Mutating an antibody Fv against a bacterial ArsR-type helix-turn-helix protein

Target: MSTRQPASQLLDAGDPVLGEATALLKAMANENRLRILCLLNGTELSVSELNAKLSLSQSALSQHLAILRREGMVTTRRSSQTIYYSLQGEHAKRIIDALAKLYLA

Starting Fv: VH: EVQLVESGGGLVQPGRSLKLSCLASGSTSDFFGMKWIRQAPGKGLEWVASIDDDGDDTYYADTVKGRFTISRDNARNTLYLQMTSLRSEDTALYYCAADEFDRYGGIKEFWGPGTVVTVSS VL: EIVLTQSPTTMAASPGEKVTLNCLASSSVRVITWYQQKSGASPKLWIYGTSNLASGVPNRFSGSGSGTSYSLAISSMEAEDVATYYCLHGGLGSPSTFGAGTKLELK

Structure prediction before any mutation:
């Protein structure tokens, strides 16, 4: 039995899988959303802490966070009156790791 | 307070046309997305069509593609569904829904009460 | 085309019981949205992005899953949770598909 190439496996899986992969890439294809995902890697930050680390208006940050939540890349936890964000699932972490290997190895 | 009200439903014969409207009130900003969802009597939800904030990107369920056209008039805060070549299978309560960005990364979604379309001989 | 199969079709639970509703996708998906619809009312967005509770949704609700298998859970059933729950795949940038729904009843 031979190992099939990942690209061939992806094409063989068909249009639904390619559509899902494309949606993931589109959700990450923004410099500020990528920064948010990197900041949340391995940790949890409030909206105020994210805003302090980014040069964004509050409405711009809110829209990026909403896109990431809808796309299943981040999740929230409420503590008292504070909303904390963290990464959801492994997809963002794996893409960030791949980008680091490509550009920083 | 945002309210959505659908209108334009009614009884029609197969092969005829109807145009549904959904008027949004109480909002001063454009929704980033709007959509039509329908529900046949005693059945589940079926997505029909979606449209983006400027009206350039539209998406349709396979069951209505080529027969229905979604559009929006942002100046009038109105969403439309032009339905042609109606079939008995199109009989349903048609809901309008709209999405707004909210604070702290939230999303608000608003729904109207729906308008009834009945396609019968 | 993605097909969502919800199970069970109907479920009854006593107050305080844990409830789990399932949504099975015909092929791997990344994100599922959940809606709650009470009898005679318009649907409400309940959980989006698989695990994010919509505004006003009680913390006893949760969403989880990956690949083809997704679920909505209620840690402790309450009478107000009686409704039909629908899962949805897709969004504004793509076609959407609803599951057939799970009707959750008290007792």
């Amino acid at each position: 039995m031979s190992t099939r190439q990942p690209a061939s496996q992806l094409l063989d899986a068909g249009d639904p899988v390619l559509g899902e992969a494309t949606a993931l890439l589109k959700a990450m294809a923004n410099e500020n959303r990528l920064r948010i995902l990197c900041l949340l890697n391995g940790t949890e930050l409030s909206v105020s802490e994210l805003n302090a680390k980014l040069s964004l208006s509050q409405s711009a940050l809110s829209q990026h966070l909403a896109i990431l939540r809808r796309e299943g890349m981040v999740t929230t936890r409420r503590s008292s009156q504070t909303i904390y964000y963290s990464l959801q699932g492994e997809h963002a972490k794996r893409i960030i790791d791949a980008l680091a290997k490509l550009y920083l190895a | 307070e945002v309210q959505l009200v659908e209108s334009g439903g009614g009884l029609v014969q197969p092969g005829r046309s109807l145009k549904l409207s959904c008027l949004a009130s109480g909002s001063t900003s454009d929704f980033f997305g709007m959509k039509w969802i329908r529900q046949a009597p005693g059945k589940g939800l079926e997505w029909v069509a979606s449209i983006d904030d400027d009206g350039d990107d539209t998406y349709y369920a396979d069951t209505v593609k080529g027969r229905f056209t979604i559009s929006r008039d942002n100046a009038r805060n109105t969403l439309y569904l032009q339905m042609t070549s109606l079939r008995s299978e199109d009989t349903a309560l048609y809901y309008c829904a709209a999405d707004e960005f909210d604070r702290y990364g939230g999303i608000k979604e608003f729904w109207g009460p729906g308008t009834v379309v009945t396609v019968s001989s | 085309e993605i097909v969502l199969t919800q199970s069970p079709t109907t479920m009854a639970a006593s107050p305080g019981e844990k409830v789990t509703l399932n949504c099975l996708a015909s092929s791997s998906v990344r994100v599922i949205t959940w809606y709650q619809q009470k009898s005679g009312a318009s649907p409400k967005l309940w959980i989006y992005g698989t695990s994010n509770l919509a505004s006003g949704v009680p913390n006893r609700f949760s969403g989880s899953g990956s690949g083809t298998s997704y679920s909505l859970a209620i840690s402790s059933m309450e009478a107000e949770d009686v409704a039909t729950y629908y899962c949805l795949h897709g969004g504004l940038g793509s076609p959407s598909t609803f599951g057939a729904g799970t009707k959750l009843e008290l007792k």

The site centers on a target helix carrying Ser62, Gln63, Ala66, Ile67, Arg69, Arg70 and Glu71. Around it lie a helix bearing Glu20 and Lys26 and strands bearing Thr76 and Tyr85. All structures here are modeled, so every effect on binding is a prediction rather than a measurement.

Residues marked VH or VL are the binder's, and all others are the target's. Numbering is sequential along each chain. Each trial is made on, and compared with, the template, meaning the best design so far.

Trial 1. VH Phe32 in CDR-H1 grazes Arg70. In CDR-H3, VH Tyr104 lies against Val47 and hydrogen-bonds through its backbone to Ser62 and Tyr85, while VH Glu109 has no lasting contact. What does VH F32E/Y104S/E109D do to affinity?

Prediction: Nothing meaningful, and the template stays. The pose shifts and VH Glu32 forms a salt bridge with Arg70, but neither VH Ser104 nor VH Asp109 holds the target. Gains and losses may cancel.

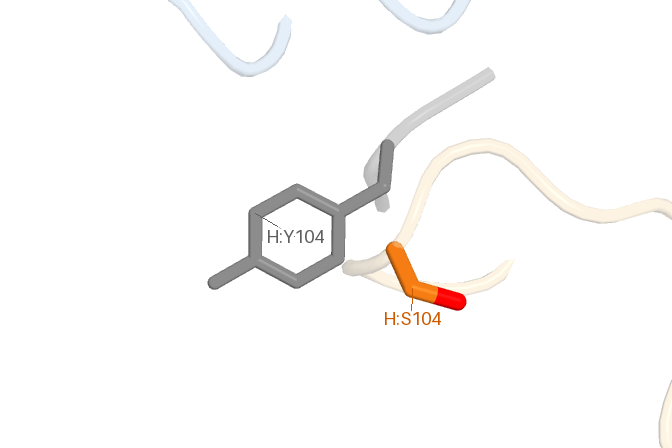
VH Y104S, with the old binder laid onto the new pose and no target residue near enough to draw; close-ups show old side chains gray, new ones orange and target residues blue. Dashes in these pictures mark polar contacts in a single prediction; the text goes by what most predictions agree on, which may be fewer bonds.

Trial 2. VH Arg103 in CDR-H3 brushes Ser62, VL Asn52 in CDR-L2 packs and hydrogen-bonds with Arg69, and VL Gly91 in CDR-L3 skims Arg70. What's the binding verdict on VH R103D with VL N52Y/G91S?

Prediction: Favorable, and this becomes the template. VL Tyr52 spans Arg69 and Thr76, hydrogen-bonding to the latter, and VL Ser91 hydrogen-bonds to Glu71. VH Asp103 makes no firm contact, though removing a positive charge may suit this arginine-rich site. The credit cannot be divided.

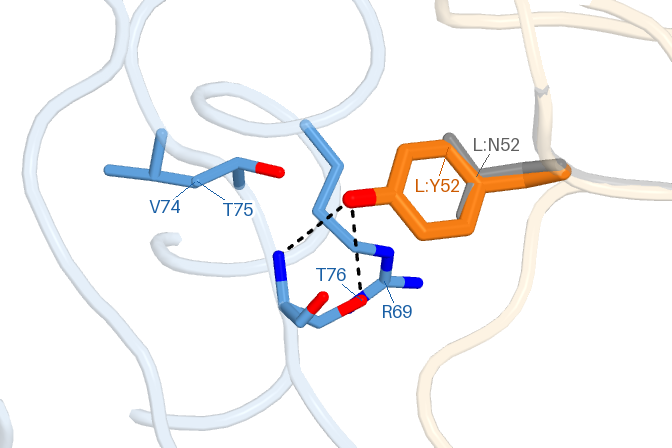
VL N52Y beside Arg69, Val74, Thr75 and Thr76, with the old binder laid onto the new pose.

Trial 3. VH Asp99 in CDR-H3 forms a salt bridge with Arg70. Does VH D99F weaken the interaction?

Prediction: Yes, it weakens, and the mutation is dropped. VH Phe99 rests against Arg70, but a neutral ring apparently cannot replace the charge pairing.

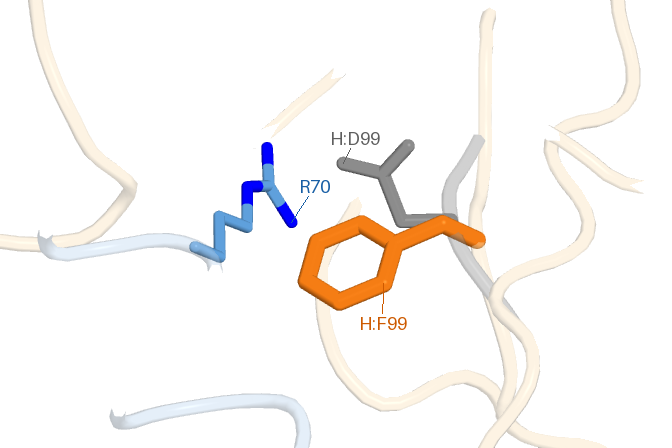
VH D99F beside Arg70.

Trial 4. VL Tyr52 holds Arg69 and Thr76, VL Ser91 hydrogen-bonds to Glu71, and VL Gly93 in CDR-L3 grazes Thr22, Ala23 and Lys26. Would VL Y52N/S91F/G93S help or hurt?

Prediction: Neither, really, so the template stands. VL Asn52 hydrogen-bonds to Arg69 and Thr76, VL Phe91 packs against Arg70 and Glu71, and VL Ser93 meets Lys26 and takes over the bond to Glu71. The contacts seem to be redistributed at little cost.

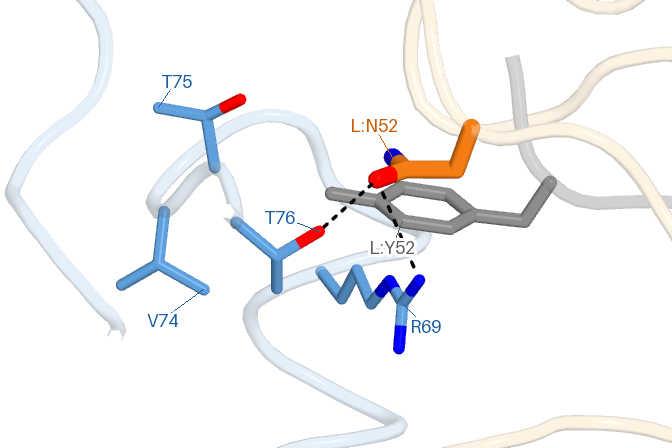
VL Y52N near Arg69, Val74, Thr75 and Thr76.

Trial 5. VH Asp99 is paired with Arg70 in the template. Plainly, does VH D99V help or harm binding?

Prediction: It harms binding and is not kept. VH Val99 has no stable contact, and VL Arg30 loses hydrogen bonds to Glu20 and Gln88. A large and a small hydrophobic residue both fall short here, suggesting that the missing charge matters more than size.

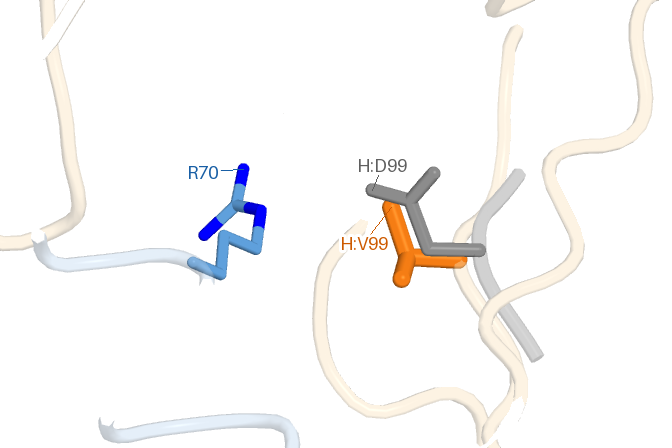
VH D99V near Arg70.

Trial 6. VH Phe101 in CDR-H3 covers Gln63, Ala66 and Ile67, VH Tyr104 now lacks a steady partner, and VL Tyr52 spans Arg69 and Thr76. Does VH F101T/Y104D with VL Y52N compromise binding relative to the template?

Prediction: No, it matches the template, which stays. VH Thr101 retains Gln63 and Ala66, VH Asp104 reaches Ile83 and Tyr85, and VL Asn52 keeps Arg69 but loses Thr76. An even result could conceal opposing effects.

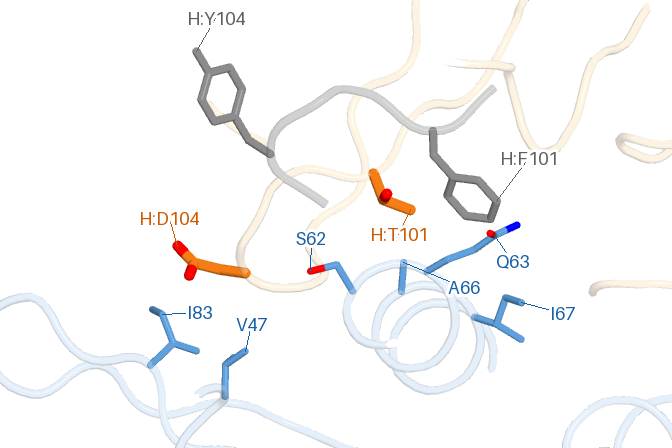
VH F101T/Y104D with Val47, Ser62, Gln63, Ala66, Ile67 and Ile83.

Trial 7. VH Asp99 pairs with Arg70, VL Tyr52 holds Arg69 and Thr76, and VL Ser91 bonds to Glu71. What does VH D99R with VL Y52N/S91R do to affinity?

Prediction: It lowers it sharply, and the set is discarded. No reliable pose emerges to supply contacts. Two new arginines near Arg70 could cause repulsion, a likelier explanation than VL Y52N, which has appeared in tolerated combinations.

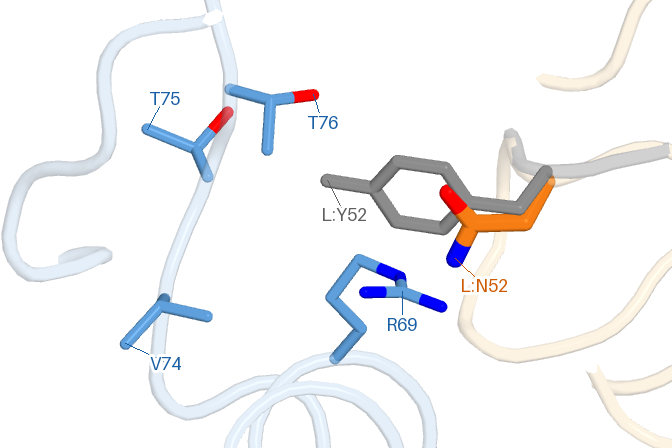
VL Y52N with Arg69, Val74, Thr75 and Thr76, the variant laid onto the earlier design's pose.

Trial 8. VL Gly90 in CDR-L3 makes no lasting contact. What's the binding verdict on VL G90Y?

Prediction: Indifferent, so the template is unchanged. VL Tyr90 settles against Arg70, and VL Leu92 picks up Lys26. There seems to be room for a ring, but the extra packing brings no clear gain.

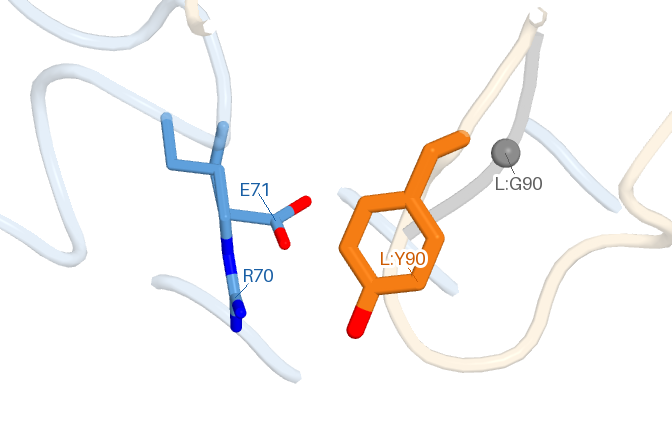
VL G90Y beside Arg70 and Glu71.

Trial 9. VH Tyr59 in CDR-H2 hydrogen-bonds to Lys26, VH Ile107 in CDR-H3 leans on Arg70, and VL Tyr52 grips Arg69 and Thr76. Does VH Y59Q/I107F with VL Y52L weaken the interaction?

Prediction: Yes, greatly, and none is kept. The complex cannot be modeled with confidence. Leucine has no side-chain hydrogen bonds to offer, and phenylalanine might crowd Arg70, but the cause is unresolved.

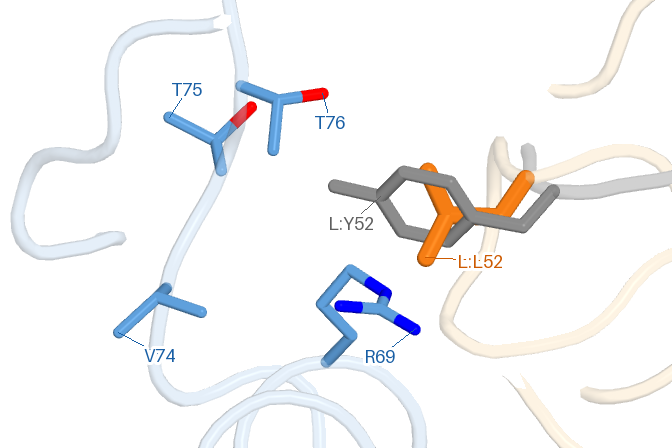
VL Y52L with Arg69, Val74, Thr75 and Thr76.

Trial 10. In CDR-L1, VL Ser27 grazes Pro16, while VL Arg30 salt-bridges Glu20, hydrogen-bonds to Glu20, Glu71 and Gln88, and packs against Leu24 and Met73. VL Leu92 in CDR-L3 bonds to Glu71 through its backbone. Would VL S27G/R30K/L92F help or hurt?

Prediction: Hurt, so the template stays. VL Gly27 has no firm contact, VL Phe92 meets Ile67 and Glu71, and VL Lys30 only brushes its neighbors. Lysine keeps the charge but lacks arginine's broad, multiply bonding tip, a plausible though unisolated cause.

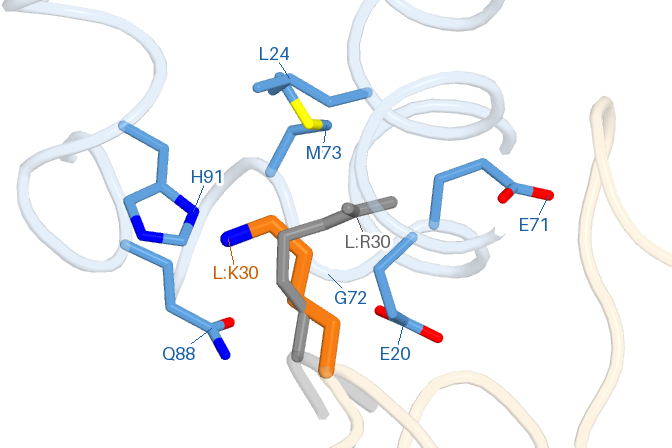
VL R30K among Glu20, Leu24, Glu71, Gly72, Met73, Gln88 and His91.

Trial 11. VH Phe101 lies across Gln63, Ala66 and Ile67. Does VH F101T on its own help or harm binding?

Prediction: It helps, giving a new template. VH Thr101 packs against Ser62, Gln63 and Ala66, and the backbones of VH Asp102 and VH Asp103 bond to Ser62 and Gln58. The smaller residue probably lets CDR-H3 settle along the helix. The gain comes despite the loss of the VH Asp99 salt bridge, so that pairing is not essential in every arrangement.

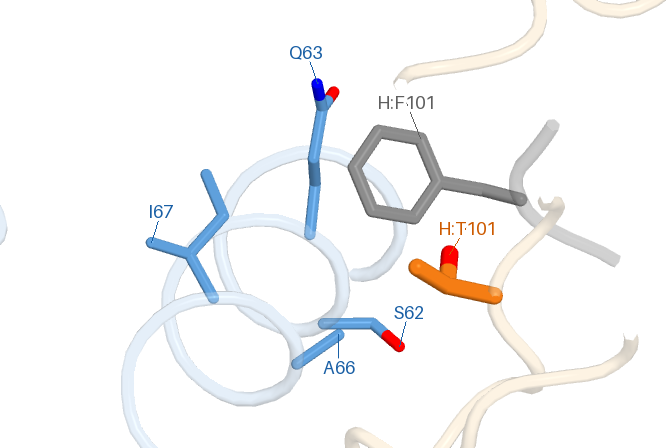
VH F101T against Ser62, Gln63, Ala66 and Ile67.

Trial 12. VH Ile107 rests on Ala66 and Arg70. Does VH I107L compromise binding relative to the template?

Prediction: No, it matches the template without replacing it. VH Leu107 makes only glancing contact, while in CDR-H2, VH Asp53 and VH Asp54 gain salt bridges to Arg70 and Arg33. These may offset the looser packing.

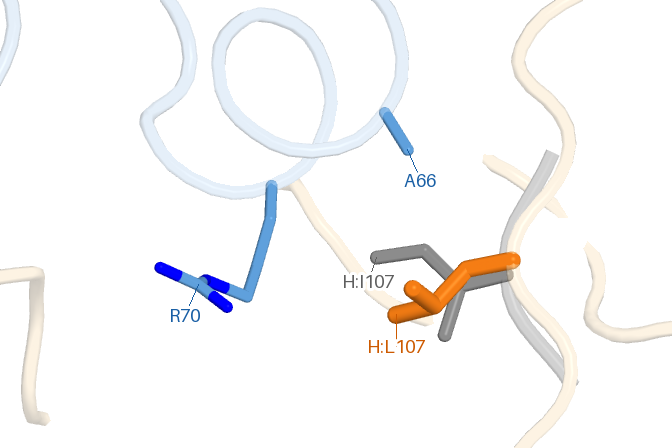
VH I107L near Ala66 and Arg70.

Trial 13. The backbone of VH Gly105 in CDR-H3 bonds to Ser62 and Arg69, VL Ser27 skims Pro16, and framework VL Tyr48 packs and hydrogen-bonds with Arg69. What does VH G105Y with VL S27W/Y48D do to affinity?

Prediction: It lowers it, and the set is dropped. VH Tyr105 reaches Val47, Gln58, Ser62 and Leu65, VL Trp27 covers Pro16 and Val17, and VL Asp48 salt-bridges Arg70. These additions do not explain the decline. Losing the ring on Arg69, or disturbing CDR-H3, might.

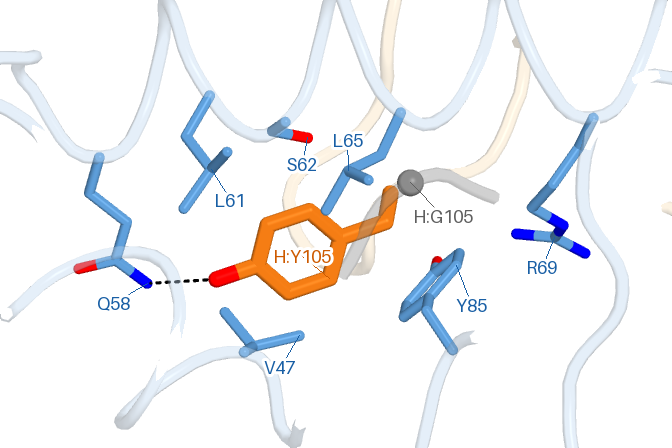
VH G105Y with Val47, Gln58, Leu61, Ser62, Leu65, Arg69 and Tyr85.

Trial 14. VH Phe32 now packs against Gln63 and Ile67. What's the binding verdict on VH F32M?

Prediction: Unfavorable, so the phenylalanine stays. VH Met32 touches Ala66 instead. In this template a flat ring probably covers the patch better than a flexible chain. When glutamate was tolerated here in trial 1, the ring had yet to make these contacts.

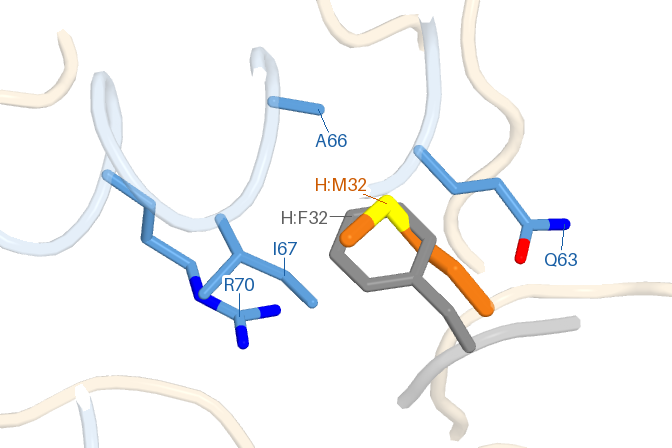
VH F32M near Gln63, Ala66, Ile67 and Arg70.

Trial 15. VH Tyr59 hydrogen-bonds to Lys26, the VH Asp102 backbone bonds to Ser62, and VL Gly49 in CDR-L2 grazes Arg69 and Arg70. Does VH Y59R/D102L with VL G49S weaken the interaction?

Prediction: Yes, and the template stands. VL Ser49 gains a hydrogen bond to the Arg69 backbone, but VH Arg59 puts a positive charge beside Lys26 and VH Leu102 hardly meets Ser62. Repulsion and lost CDR-H3 backbone bonds may both contribute.

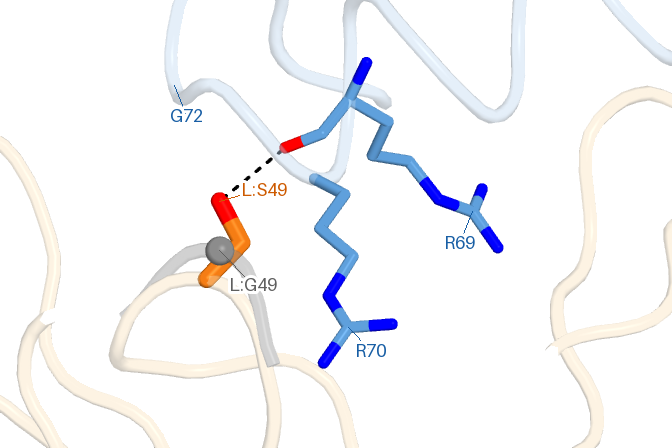
VL G49S beside Arg69, Arg70 and Gly72.

Trial 16. VH Asp103 bonds through its backbone to Gln58, VH Gly105 does so to Ser62 and Arg69, and VL Gly49 skims Arg69 and Arg70. Would VH D103A/G105L with VL G49S help or hurt?

Prediction: Hurt, by a wide margin, and the set is rejected. No dependable pose is found. Both variants replacing VH Gly105 fare badly, hinting that the loop needs glycine's small size or flexibility. However, both variants containing VL G49S also decline, and neither change is tested alone.

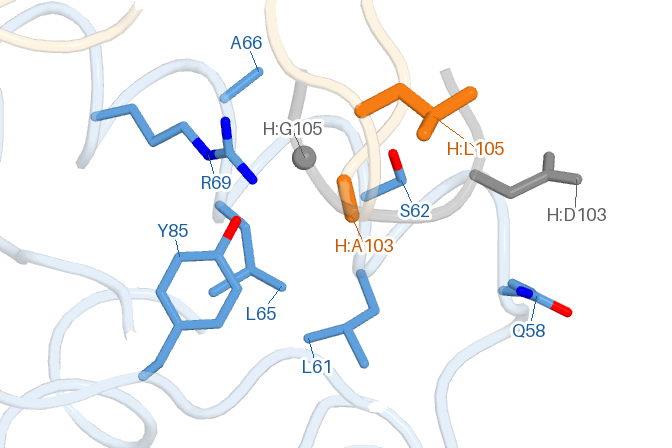
VH D103A/G105L with Gln58, Leu61, Ser62, Leu65, Ala66, Arg69 and Tyr85, the variant laid onto the earlier design's pose.

Trial 17. VH Gly55 in CDR-H2 and VL Gly90 have no steady contacts, and VH Ile107 rests on Ala66 and Arg70. Does VH G55D/I107L with VL G90Y help or harm binding?

Prediction: It helps, and this becomes the template. VL Tyr90 hydrogen-bonds to Arg70 and packs against it and Glu71. VH Leu107 grazes Ala66, and the CDR-H2 salt bridges of trial 12 return, though VH Asp55 itself holds nothing. VH I107L and VL G90Y were each neutral alone, the latter on an older template. They may cooperate around Arg70, or the added negative charge may help.

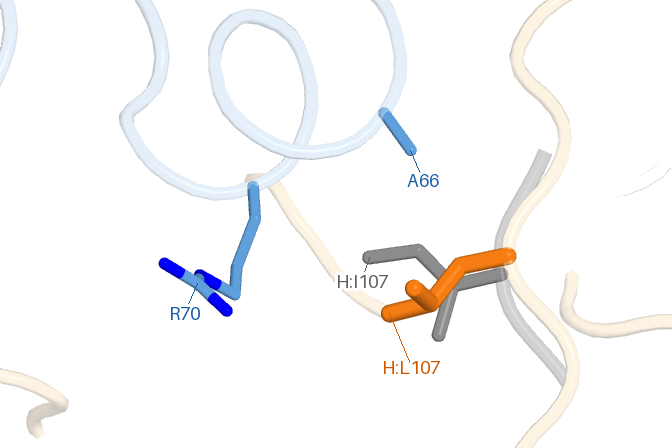
VH I107L with Ala66 and Arg70.

Trial 18. VH Asp53 packs against Ile67 and salt-bridges Arg70, while VH Asp54 bonds to Asn30 and pairs with Arg33. VL Tyr52 covers Arg69 and Thr76 and bonds to the Val74 backbone. Does VH D53G/D54S with VL Y52V compromise binding relative to the template?

Prediction: Yes, severely, so the template stays. VH Gly53 and VH Ser54 lose hold of the target, and VL Val52 retains only Arg69. VH Asp52 steps in at Arg70, but apparently cannot make up for the combined losses.

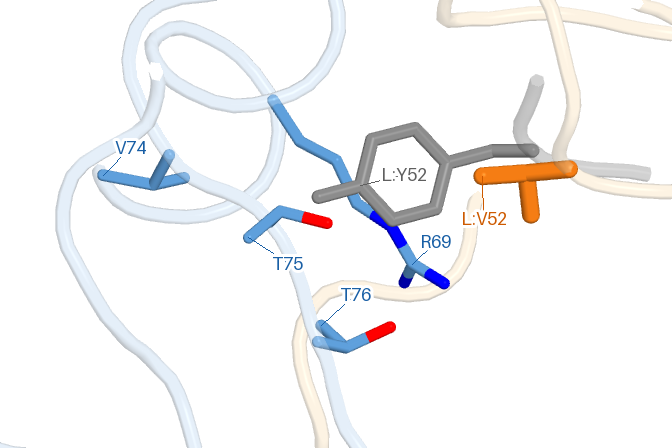
VL Y52V near Arg69, Val74, Thr75 and Thr76.

The best design overall comes from trial 17 and carries VH G55D/F101T/R103D/I107L and VL N52Y/G90Y/G91S. Its interface is modeled with confidence, and it is predicted to bind far better than the starting Fv.

Final Fv: VH: EVQLVESGGGLVQPGRSLKLSCLASGSTSDFFGMKWIRQAPGKGLEWVASIDDDDDDTYYADTVKGRFTISRDNARNTLYLQMTSLRSEDTALYYCAADETDDYGGLKEFWGPGTVVTVSS VL: EIVLTQSPTTMAASPGEKVTLNCLASSSVRVITWYQQKSGASPKLWIYGTSYLASGVPNRFSGSGSGTSYSLAISSMEAEDVATYYCLHYSLGSPSTFGAGTKLELK

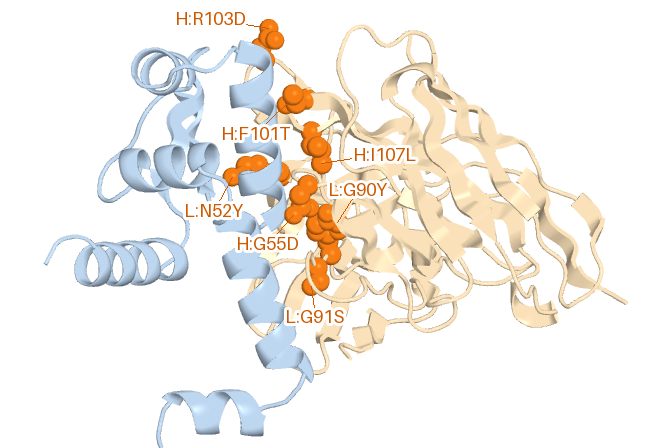
The final complex, with the target pale blue, the binder pale orange and side chains that differ from the start as orange spheres.

What does this target want from a binder? The predictions favor acidic residues and tyrosines around its arginines: VH Asp53 and VL Tyr90 at Arg70, VH Asp54 at Arg33, and VL Tyr48 and VL Tyr52 at Arg69. VL position 52 also tolerates asparagine in combinations, suggesting a preference for side chains that can hydrogen-bond. The acidic Glu20 and Glu71 are met by VL Arg30, and Lys26 by the neutral VH Tyr59.

Along the central helix, the models favor a small threonine at VH position 101, a ring at VH position 32 over Gln63 and Ile67, and a CDR-H3 backbone free to bond with Ser62, Arg69 and Tyr85. Single mutations support the threonine and the ring, whereas most other preferences are inferred from combinations.

The predictions argue against hydrophobic replacements for VH Asp99, at least while it pairs with Arg70. More tentatively, they disfavor new positive charge near Arg70 or Lys26, bulk in place of VH Gly105, lysine in place of VL Arg30, and removal of the CDR-H2 aspartates that reach Arg70 and Arg33.